An arginine stands on a helix of the target, a DUF4351 domain-containing protein from Clostridiaceae, with loops from both chains of an antibody Fv gathered around it. The structures here are computed, and every effect on binding is a prediction drawn from them, with nothing measured.

Target sequence: MTEVGKMIRDDGVREGMEKGIEKGIEKGIEKGIEKGKAELLVKQLTKKFGNLSEEYENKIMKLSDRVLDIISIDIFELESLDELDKYF

Starting Fv: VH: QVQLVQSGAEVKKPGSSVKVSCKASGYTLPVIETHWVRQAPGQGLEWIGVIFLPSLGPAYNQKFKGRATITADKSTSTAYMELSSLRSEDTAVYYCARYEYGPLPENEDEVVWGQGTLVTVSS VL: QIQLTQSPSSLSASVGDRVTITCSASSSSLNVYWYQQKPGKAPKAWIYKISNLMSGVPSRFSGSGSGTDYTLTISSLQPEDFATYYCQQLLGPLSTFGGGTKVEIK

The two are predicted to dock like this:
């Protein structure tokens, strides 16, 4: 392998690593936002309906960002906890 | 693959109303949003509003509040958007777009657009 | 009320160029989409959740963002990439689109 060929390959590895780190940070931020939204939603539901079962808390903690947003909009119209089943 | 088929083109007079339908064919995920978007000739995309399923009713762009009505019929998998008090500046292609979400973060979002419905408002 | 400022409104570039389109929002959200629209056609979803390519989208496209600033990048522009691109933000029950960026091949 020529010296120029090694430099081109080494630059490609460096760019790939930098892109991988940026993706990891973005995914970490996404997961943190989802967790925070789920935790807040659990608090709001507890205030409205009383303590949630462990099963409901676990299901809520696994929901995607957009589903959490939709439930958070719907919370003002929910009349019972079992109406959450339509989101799972 | 989900497909959205919209009702045909319409020619309307100022002051009248139009109701555009958007029928989905195919299977859906548990959480669905049907958005309505318009595009005037040579212009960009303008969001009109949305209806959420299975949850609450519609939400609207403030510009269209009082004129737009978005509804859905679950039994026929059809969403509707009605726009009243039509003006010439309401001439546009009206699109429905369906966003479907799985419950888990790793699910890929599904976004499908209807073919568009041209609404022409002229005297 | 959501505000989403997209820039530039148009650009002209050569095949092989790196193209960057930006959207600035008034509030942050993970639900940021990018759309490609060709003349006479409905928009096609291109990128979802800021950075995830829709199935079938070429790897020369990428999305990124932090806070309220989002970008779509084409690493090496191809003739088939001539189109208008829109960003969209979903925030709670509301949404808006950016003004669009028309990409023309020089």
């Amino acid at each position: 392998m020529t010296e120029v060929g090694k430099m081109i390959r080494d630059d490609g590895v460096r760019e790939g690593m930098e892109k991988g780190i940026e993706k990891g940070i973005e995914k970490g931020i996404e997961k943190g936002i989802e967790k925070g939204k789920a935790e807040l939603l659990v608090k709001q539901l507890t205030k409205k309906f009383g303590n949630l079962s462990e099963e409901y808390e676990n299901k809520i903690m696994k929901l995607s960002d957009r589903v959490l947003d939709i439930i958070s909009i719907d919370i003002f119209e929910l009349e019972s906890l079992d109406e959450l089943d339509k989101y799972f | 693959q989900v497909q959205l088929v919209q009702s045909g083109a319409e020619v309307k007079k100022p002051g009248s109303s139009v109701k555009v339908s958007c029928k989905a064919s195919g299977y859906t995920l548990p959480v669905i949003e049907t958005h309505w978007v318009r595009q005037a000739p040579g212009q960009g995309l303008e969001w009109i509003g949305v209806i959420f399923l299975p949850s609450l009713g519609p939400a609207y762009n403030q510009k269209f509040k009082g004129r737009a009505t978005i509804t859905a019929d679950k039994s026929t998998s059809t969403a509707y958007m009605e726009l009243s008090s039509l003006r010439s500046e309401d001439t546009a292609v009206y699109y429905c777009a369906r966003y479907e979400y799985g419950p888990l973060p790793e699910n890929e979002d599904e976004v499908v657009w209807g073919q568009g419905t041209l609404v022409t408002v002229s005297s | 009320q959501i505000q989403l400022t997209q820039s530039p409104s148009s650009l002209s570039a050569s095949v092989g160029d790196r193209v960057t389109i930006t959207c600035s929002a008034s509030s942050s959200s993970l639900n940021v989409y990018w759309y490609q629209q060709k003349p006479g056609k409905a928009p096609k979803a291109w990128i979802y959740k800021i950075s995830n390519l829709m199935s079938g989208v070429p790897s020369r496209f990428s999305g990124s963002g932090s806070g309220t600033d989002y970008t779509l990048t084409i690493s090496s522009l191809q003739p088939e990439d001539f189109a208008t691109y829109y960003c969209q933000q979903l925030l709670g029950p509301l949404s808006t689109f950016g003004g669009g960026t028309k990409v023309e091949i020089k």

Numbering runs sequentially along each chain and follows no antibody scheme. Binder residues are marked VH or VL; unmarked ones belong to the target. The arginine, Arg66, forms a salt bridge with VH Glu33, hydrogen bonds to the backbone of VL Gly92, and lies against VH Tyr101, VL Asn31 and VL Leu90. Each design is built on and compared with the template, the best design so far.

VH p.Tyr101Glu, in CDR-H3, decreases predicted affinity. The tyrosine rests against Arg66 and Val67, whereas the glutamate variant cannot be placed reliably. Losing the ring's packing may be the cost, but the new contacts are unknown.

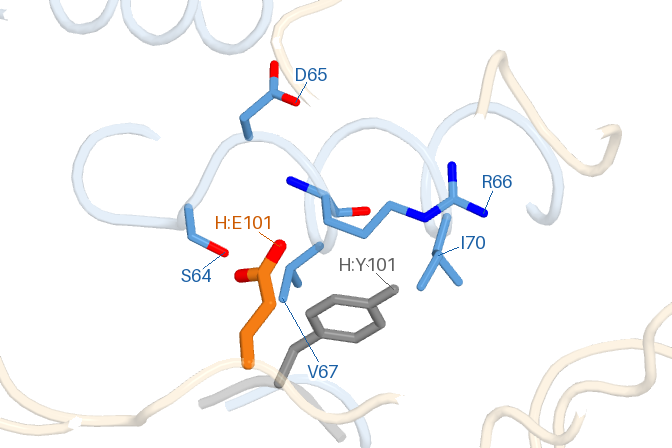
VH p.Tyr101Glu is overlaid on the template's pose near Arg66, Val67 and Ile70, with the old side chain gray, the new one orange and target residues blue. Dashes in these pictures mark polar contacts in a single prediction; only those that persist from model to model count as bonds in the text.

VH p.Gly57Ile, in CDR-H2, scores above the template and is carried forward. Glycine has no stable contact, while isoleucine reaches Glu77. Nearby, VH Ser55 gains a hydrogen bond to Asp74, VH Phe52 meets Ile73, VH Val31 trades Val67 for Ile70, and VH Leu56 leaves Ile73 and Asp74. The benefit may come from this resettling as well as from the added side chain.

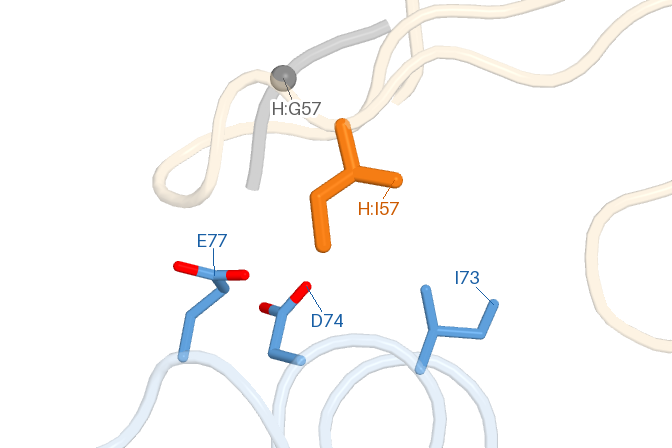
VH p.Gly57Ile is shown with target Ile73, Asp74 and Glu77.

With VH p.Tyr101Phe, predicted affinity is about unchanged, and the template stays. Either ring lies against Arg66 and Ile70, suggesting that the hydroxyl is dispensable. The backbone of VH Gly102 gains a hydrogen bond to Ser64, while VH Leu104 loses touch with Lys62.

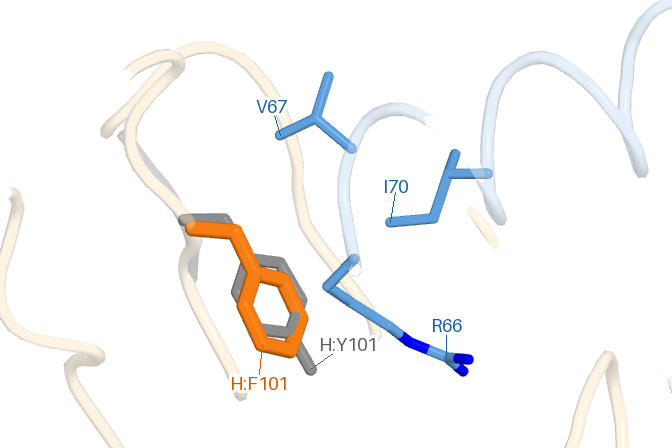
VH p.Tyr101Phe appears beside target Arg66, Val67 and Ile70.

VH p.Tyr101His increases predicted affinity, making this design the template. The smaller, more polar ring keeps Arg66 but gives up Ile70, and VH Glu33 also loses its Ile70 contact. Histidine may fit better beside the arginine, though these losses do not explain the gain.

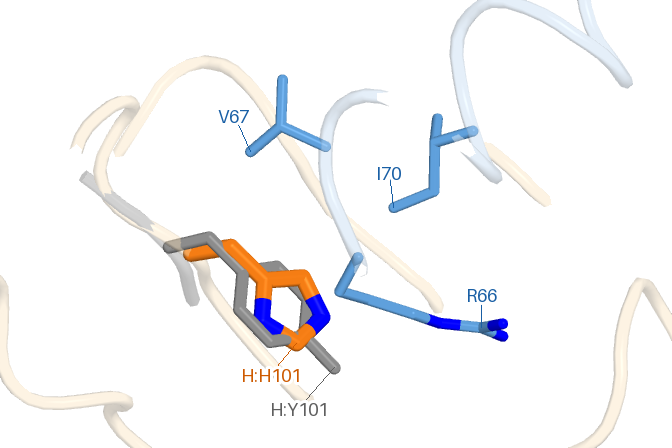
VH p.Tyr101His is drawn with target Arg66, Val67 and Ile70.

In CDR-H1, VH p.Glu33Asp scores below the template. The salt bridge to Arg66 survives, VH His101 picks up Ile70, and the VH Gly102 backbone bonds to Ser64. Nothing in these contacts accounts for the decline; perhaps the shorter acid meets the arginine with poorer geometry.

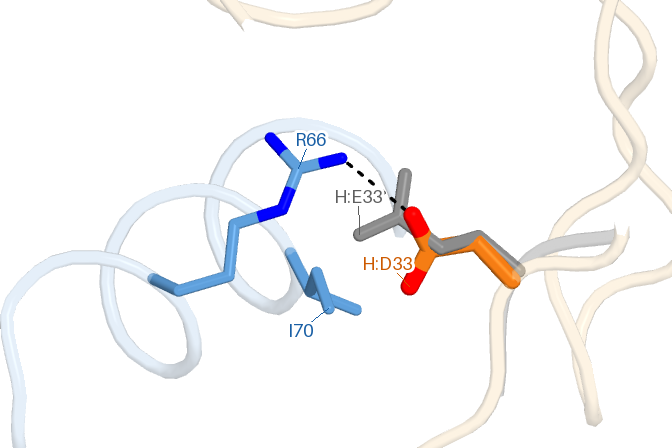
VH p.Glu33Asp is shown with target Arg66 and Ile70.

Predicted affinity decreases with VL p.Asn31Tyr, in CDR-L1. Asparagine hydrogen bonds to Asp65 and leans on Arg66. Tyrosine touches both but bonds to the Arg66 backbone instead, apparently a poor exchange for the compact amide's bond to the aspartate.

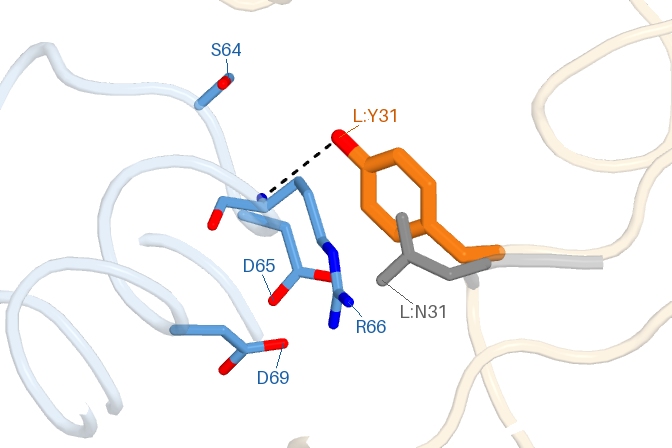
VL p.Asn31Tyr appears among target Ser64, Asp65, Arg66 and Asp69.

VH p.Pro54Asn, in CDR-H2, scores above the template and replaces it. Proline simply rests on Lys86. Asparagine keeps that contact, adds a backbone hydrogen bond to Lys86 and extends to Tyr87. Removing proline frees a backbone NH and relaxes the loop's constraints, which plausibly allows the closer fit.

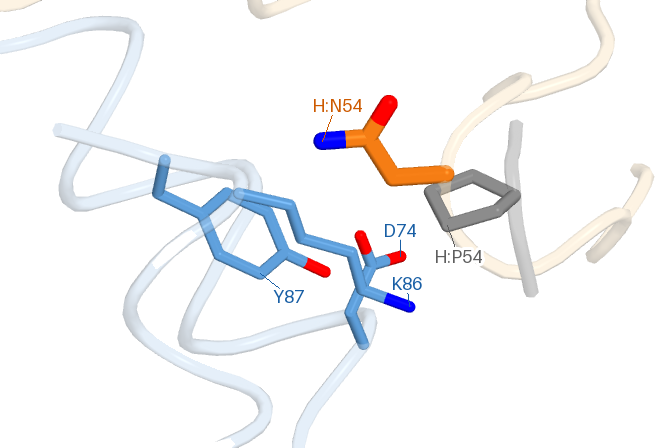
VH p.Pro54Asn is drawn with target Asp74, Lys86 and Tyr87.

On this template, VL p.Asn31Tyr sharply decreases predicted affinity. The hydrogen bond again moves from Asp65 to the Arg66 backbone, and now VH Pro105 also parts from Glu34 and VL Leu30 from Ile33. The bulky ring may be disturbing how the neighboring loops sit.

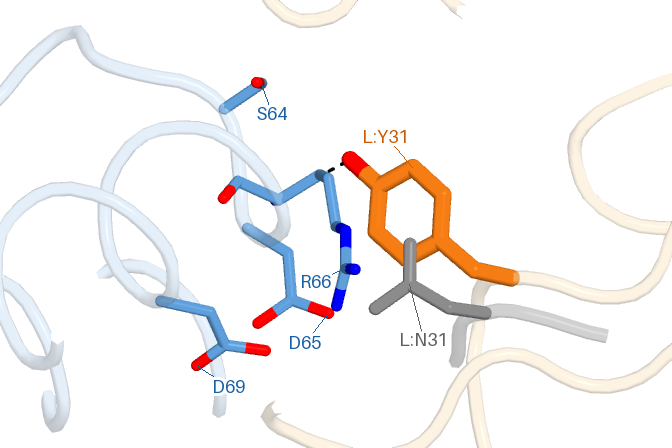
VL p.Asn31Tyr is shown near target Ser64, Asp65, Arg66 and Asp69.

The CDR-H2 mutation VH p.Ser55Ile scores far below the template. Serine hydrogen bonds to Asp74 and nestles against Asp74 and Glu77. Isoleucine retains only the packing against Asp74, so the likely penalty is a nonpolar group beside a carboxylate that has lost its bonding partner.

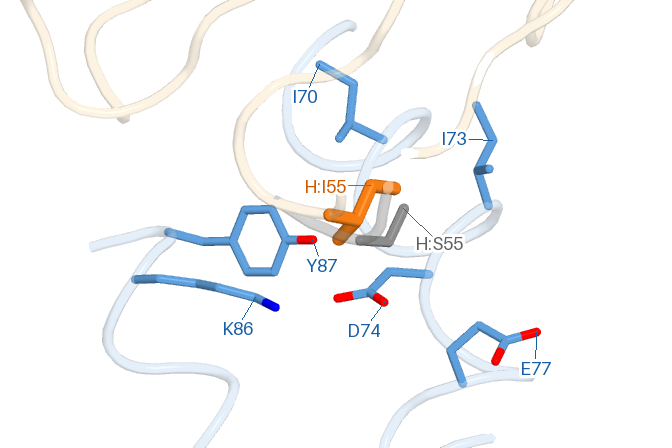
VH p.Ser55Ile appears with target Ile73, Asp74, Glu77 and Tyr87.

VL p.Gly92Ile, in CDR-L3, scores about level with the template and is not kept. Glycine's backbone hydrogen bond to Arg66 gives way to isoleucine packing against Asp69, Ile70 and Ile73. The added surface may roughly repay the lost bond.

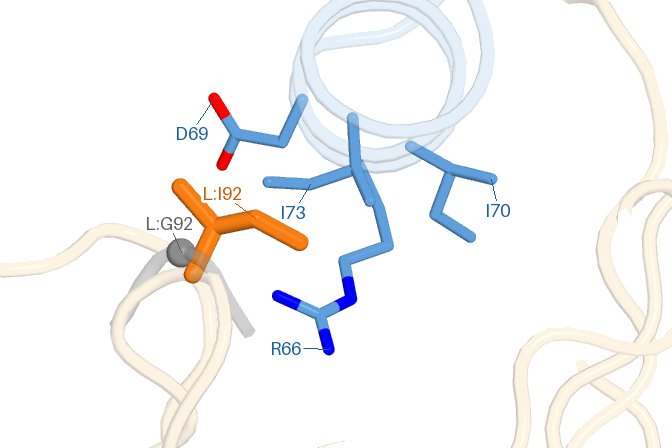
VL p.Gly92Ile is drawn with target Arg66, Asp69, Ile70 and Ile73.

With VH p.His101Asp, predicted affinity decreases steeply. Aspartate touches Arg66 as histidine does, but forms no salt bridge, and both VH Val31 and VH Asn54 lose Tyr87. Taken with the glutamate design, this suggests that the position suits a flat ring alongside the arginine better than an opposite charge.

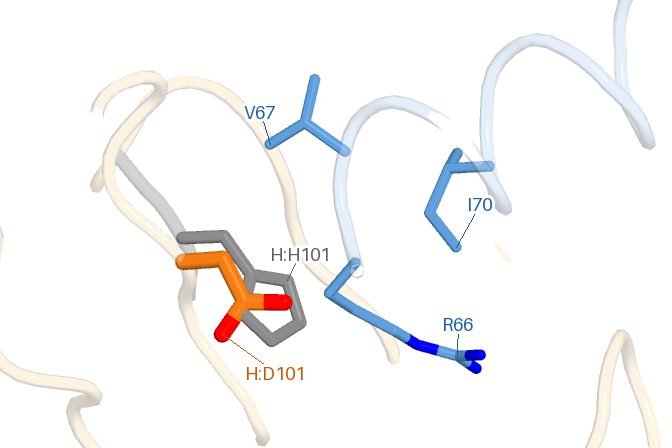
VH p.His101Asp is shown beside target Arg66, Val67 and Ile70.

In CDR-L2, VL p.Asn52Tyr leaves predicted affinity essentially where it is, and the template stands. Asparagine only grazes Lys27. Tyrosine hydrogen bonds to Lys27 and Glu30, and VL Lys49 gains a salt bridge to Glu30. These polar links may do little more than replace interactions with water.

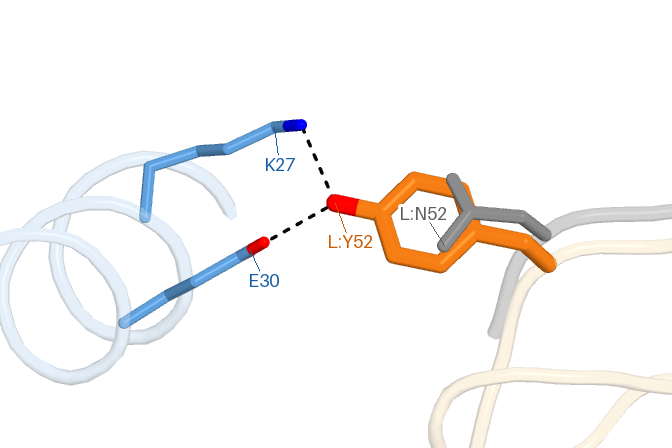
VL p.Asn52Tyr appears with target Lys27 and Glu30.

VH p.Glu33Trp scores far below the template. The glutamate's salt bridge to Arg66 is impossible for tryptophan, and the modeled variant has no dependable binding position. Lost charge and added bulk could both contribute.

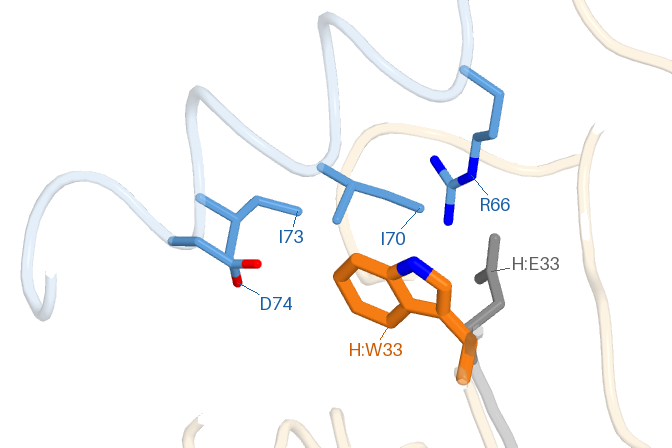
VH p.Glu33Trp is overlaid on the template's pose near target Arg66, Ile70, Ile73 and Asp74.

Predicted affinity holds about steady with VL p.Ser51Asn, in CDR-L2, which is not carried forward. Serine makes no lasting contact, and asparagine just brushes Glu26, probably too lightly to matter. Elsewhere, VH Lys74 comes near the similarly charged Lys86.

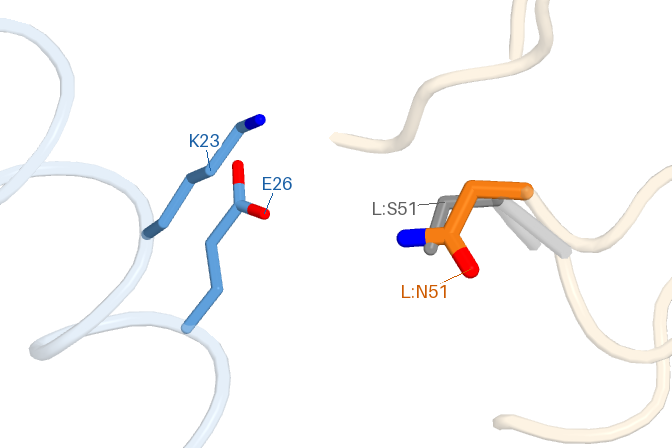
VL p.Ser51Asn is drawn with target Lys23 and Glu26.

VL p.Leu90Asp, in CDR-L3, greatly decreases predicted affinity. Leucine lies against Arg66; aspartate keeps that contact and adds a salt bridge, while VH Pro105 loses Glu34. With VH Glu33 already pairing with the arginine, another carboxylate may cost more in shed water and lost nonpolar surface than it returns.

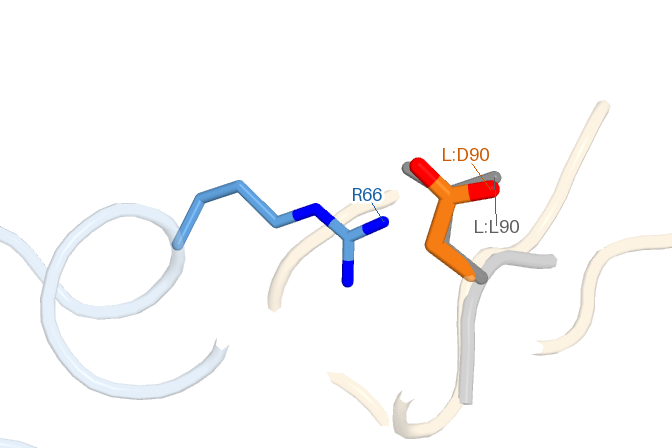
VL p.Leu90Asp is shown beside target Arg66.

VH p.Ser55Asp scores below the template. Serine's hydrogen bond to Asp74 is replaced by a close approach of negative charges, and neither this position nor VH Ile57 still touches Glu77. Repulsion probably contributes, though the lost bond is shared with the isoleucine variant at VH position 55.

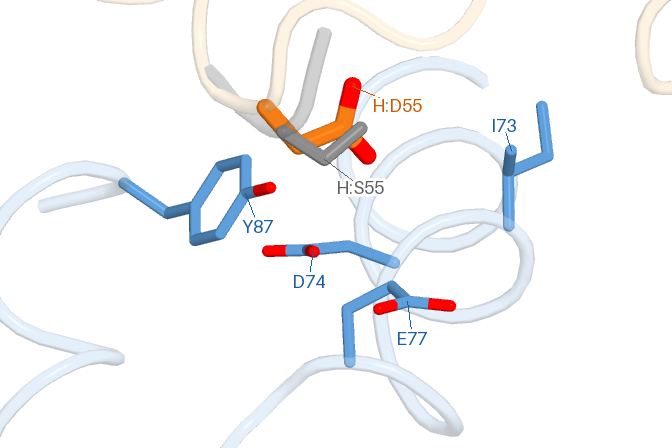
VH p.Ser55Asp appears with target Ile73, Asp74, Glu77 and Tyr87.

The best design overall combines VH p.Pro54Asn, VH p.Gly57Ile and VH p.Tyr101His with an unchanged VL. It scores far above the starting Fv, and its interface is predicted with confidence.

Final Fv: VH: QVQLVQSGAEVKKPGSSVKVSCKASGYTLPVIETHWVRQAPGQGLEWIGVIFLNSLIPAYNQKFKGRATITADKSTSTAYMELSSLRSEDTAVYYCARYEHGPLPENEDEVVWGQGTLVTVSS VL: QIQLTQSPSSLSASVGDRVTITCSASSSSLNVYWYQQKPGKAPKAWIYKISNLMSGVPSRFSGSGSGTDYTLTISSLQPEDFATYYCQQLLGPLSTFGGGTKVEIK

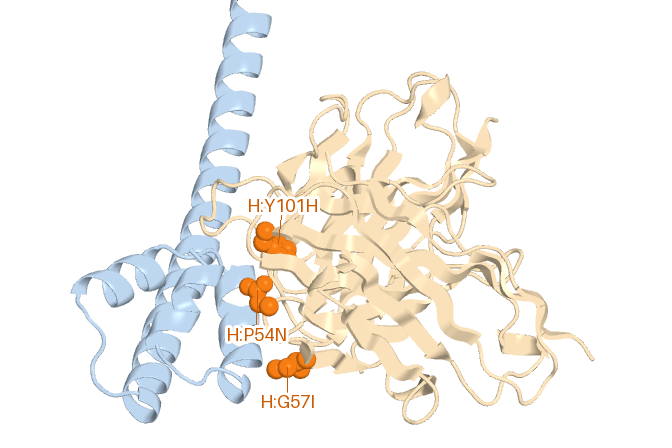
The whole final complex has the target in pale blue and the binder in pale orange, with orange spheres for side chains that differ from the start.

The predictions favor a binder that surrounds Arg66 with a well-placed acid and otherwise uncharged packing. That means glutamate at VH 33, a ring at VH 101 (histidine being the best tried), leucine at VL 90, and a compact asparagine at VL 31 bonding to Asp65. Toward Asp74, Glu77, Lys86 and Tyr87, they favor a small hydrogen bond donor at VH 55, isoleucine over glycine at VH 57, and asparagine over proline at VH 54.

Other modeled contacts are untested by mutation. VH Val31, VH Phe52 and VL Pro93 cover the nonpolar strip of Val67, Ile70 and Ile73. VH Pro103 through VH Pro105 lie along Lys62 to Ser64, and VL Leu30 reaches Glu30 and Ile33.

The changes to avoid, by these predictions, are extra acids beside Arg66 or Asp74, a shorter acid or a large aromatic at VH 33, and bulk that displaces the hydrogen bonds of VL Asn31 or VH Ser55. The mutations tried at VL 51, VL 52 and VL 92 are tolerated, but their new contacts bring no clear gain in predicted affinity.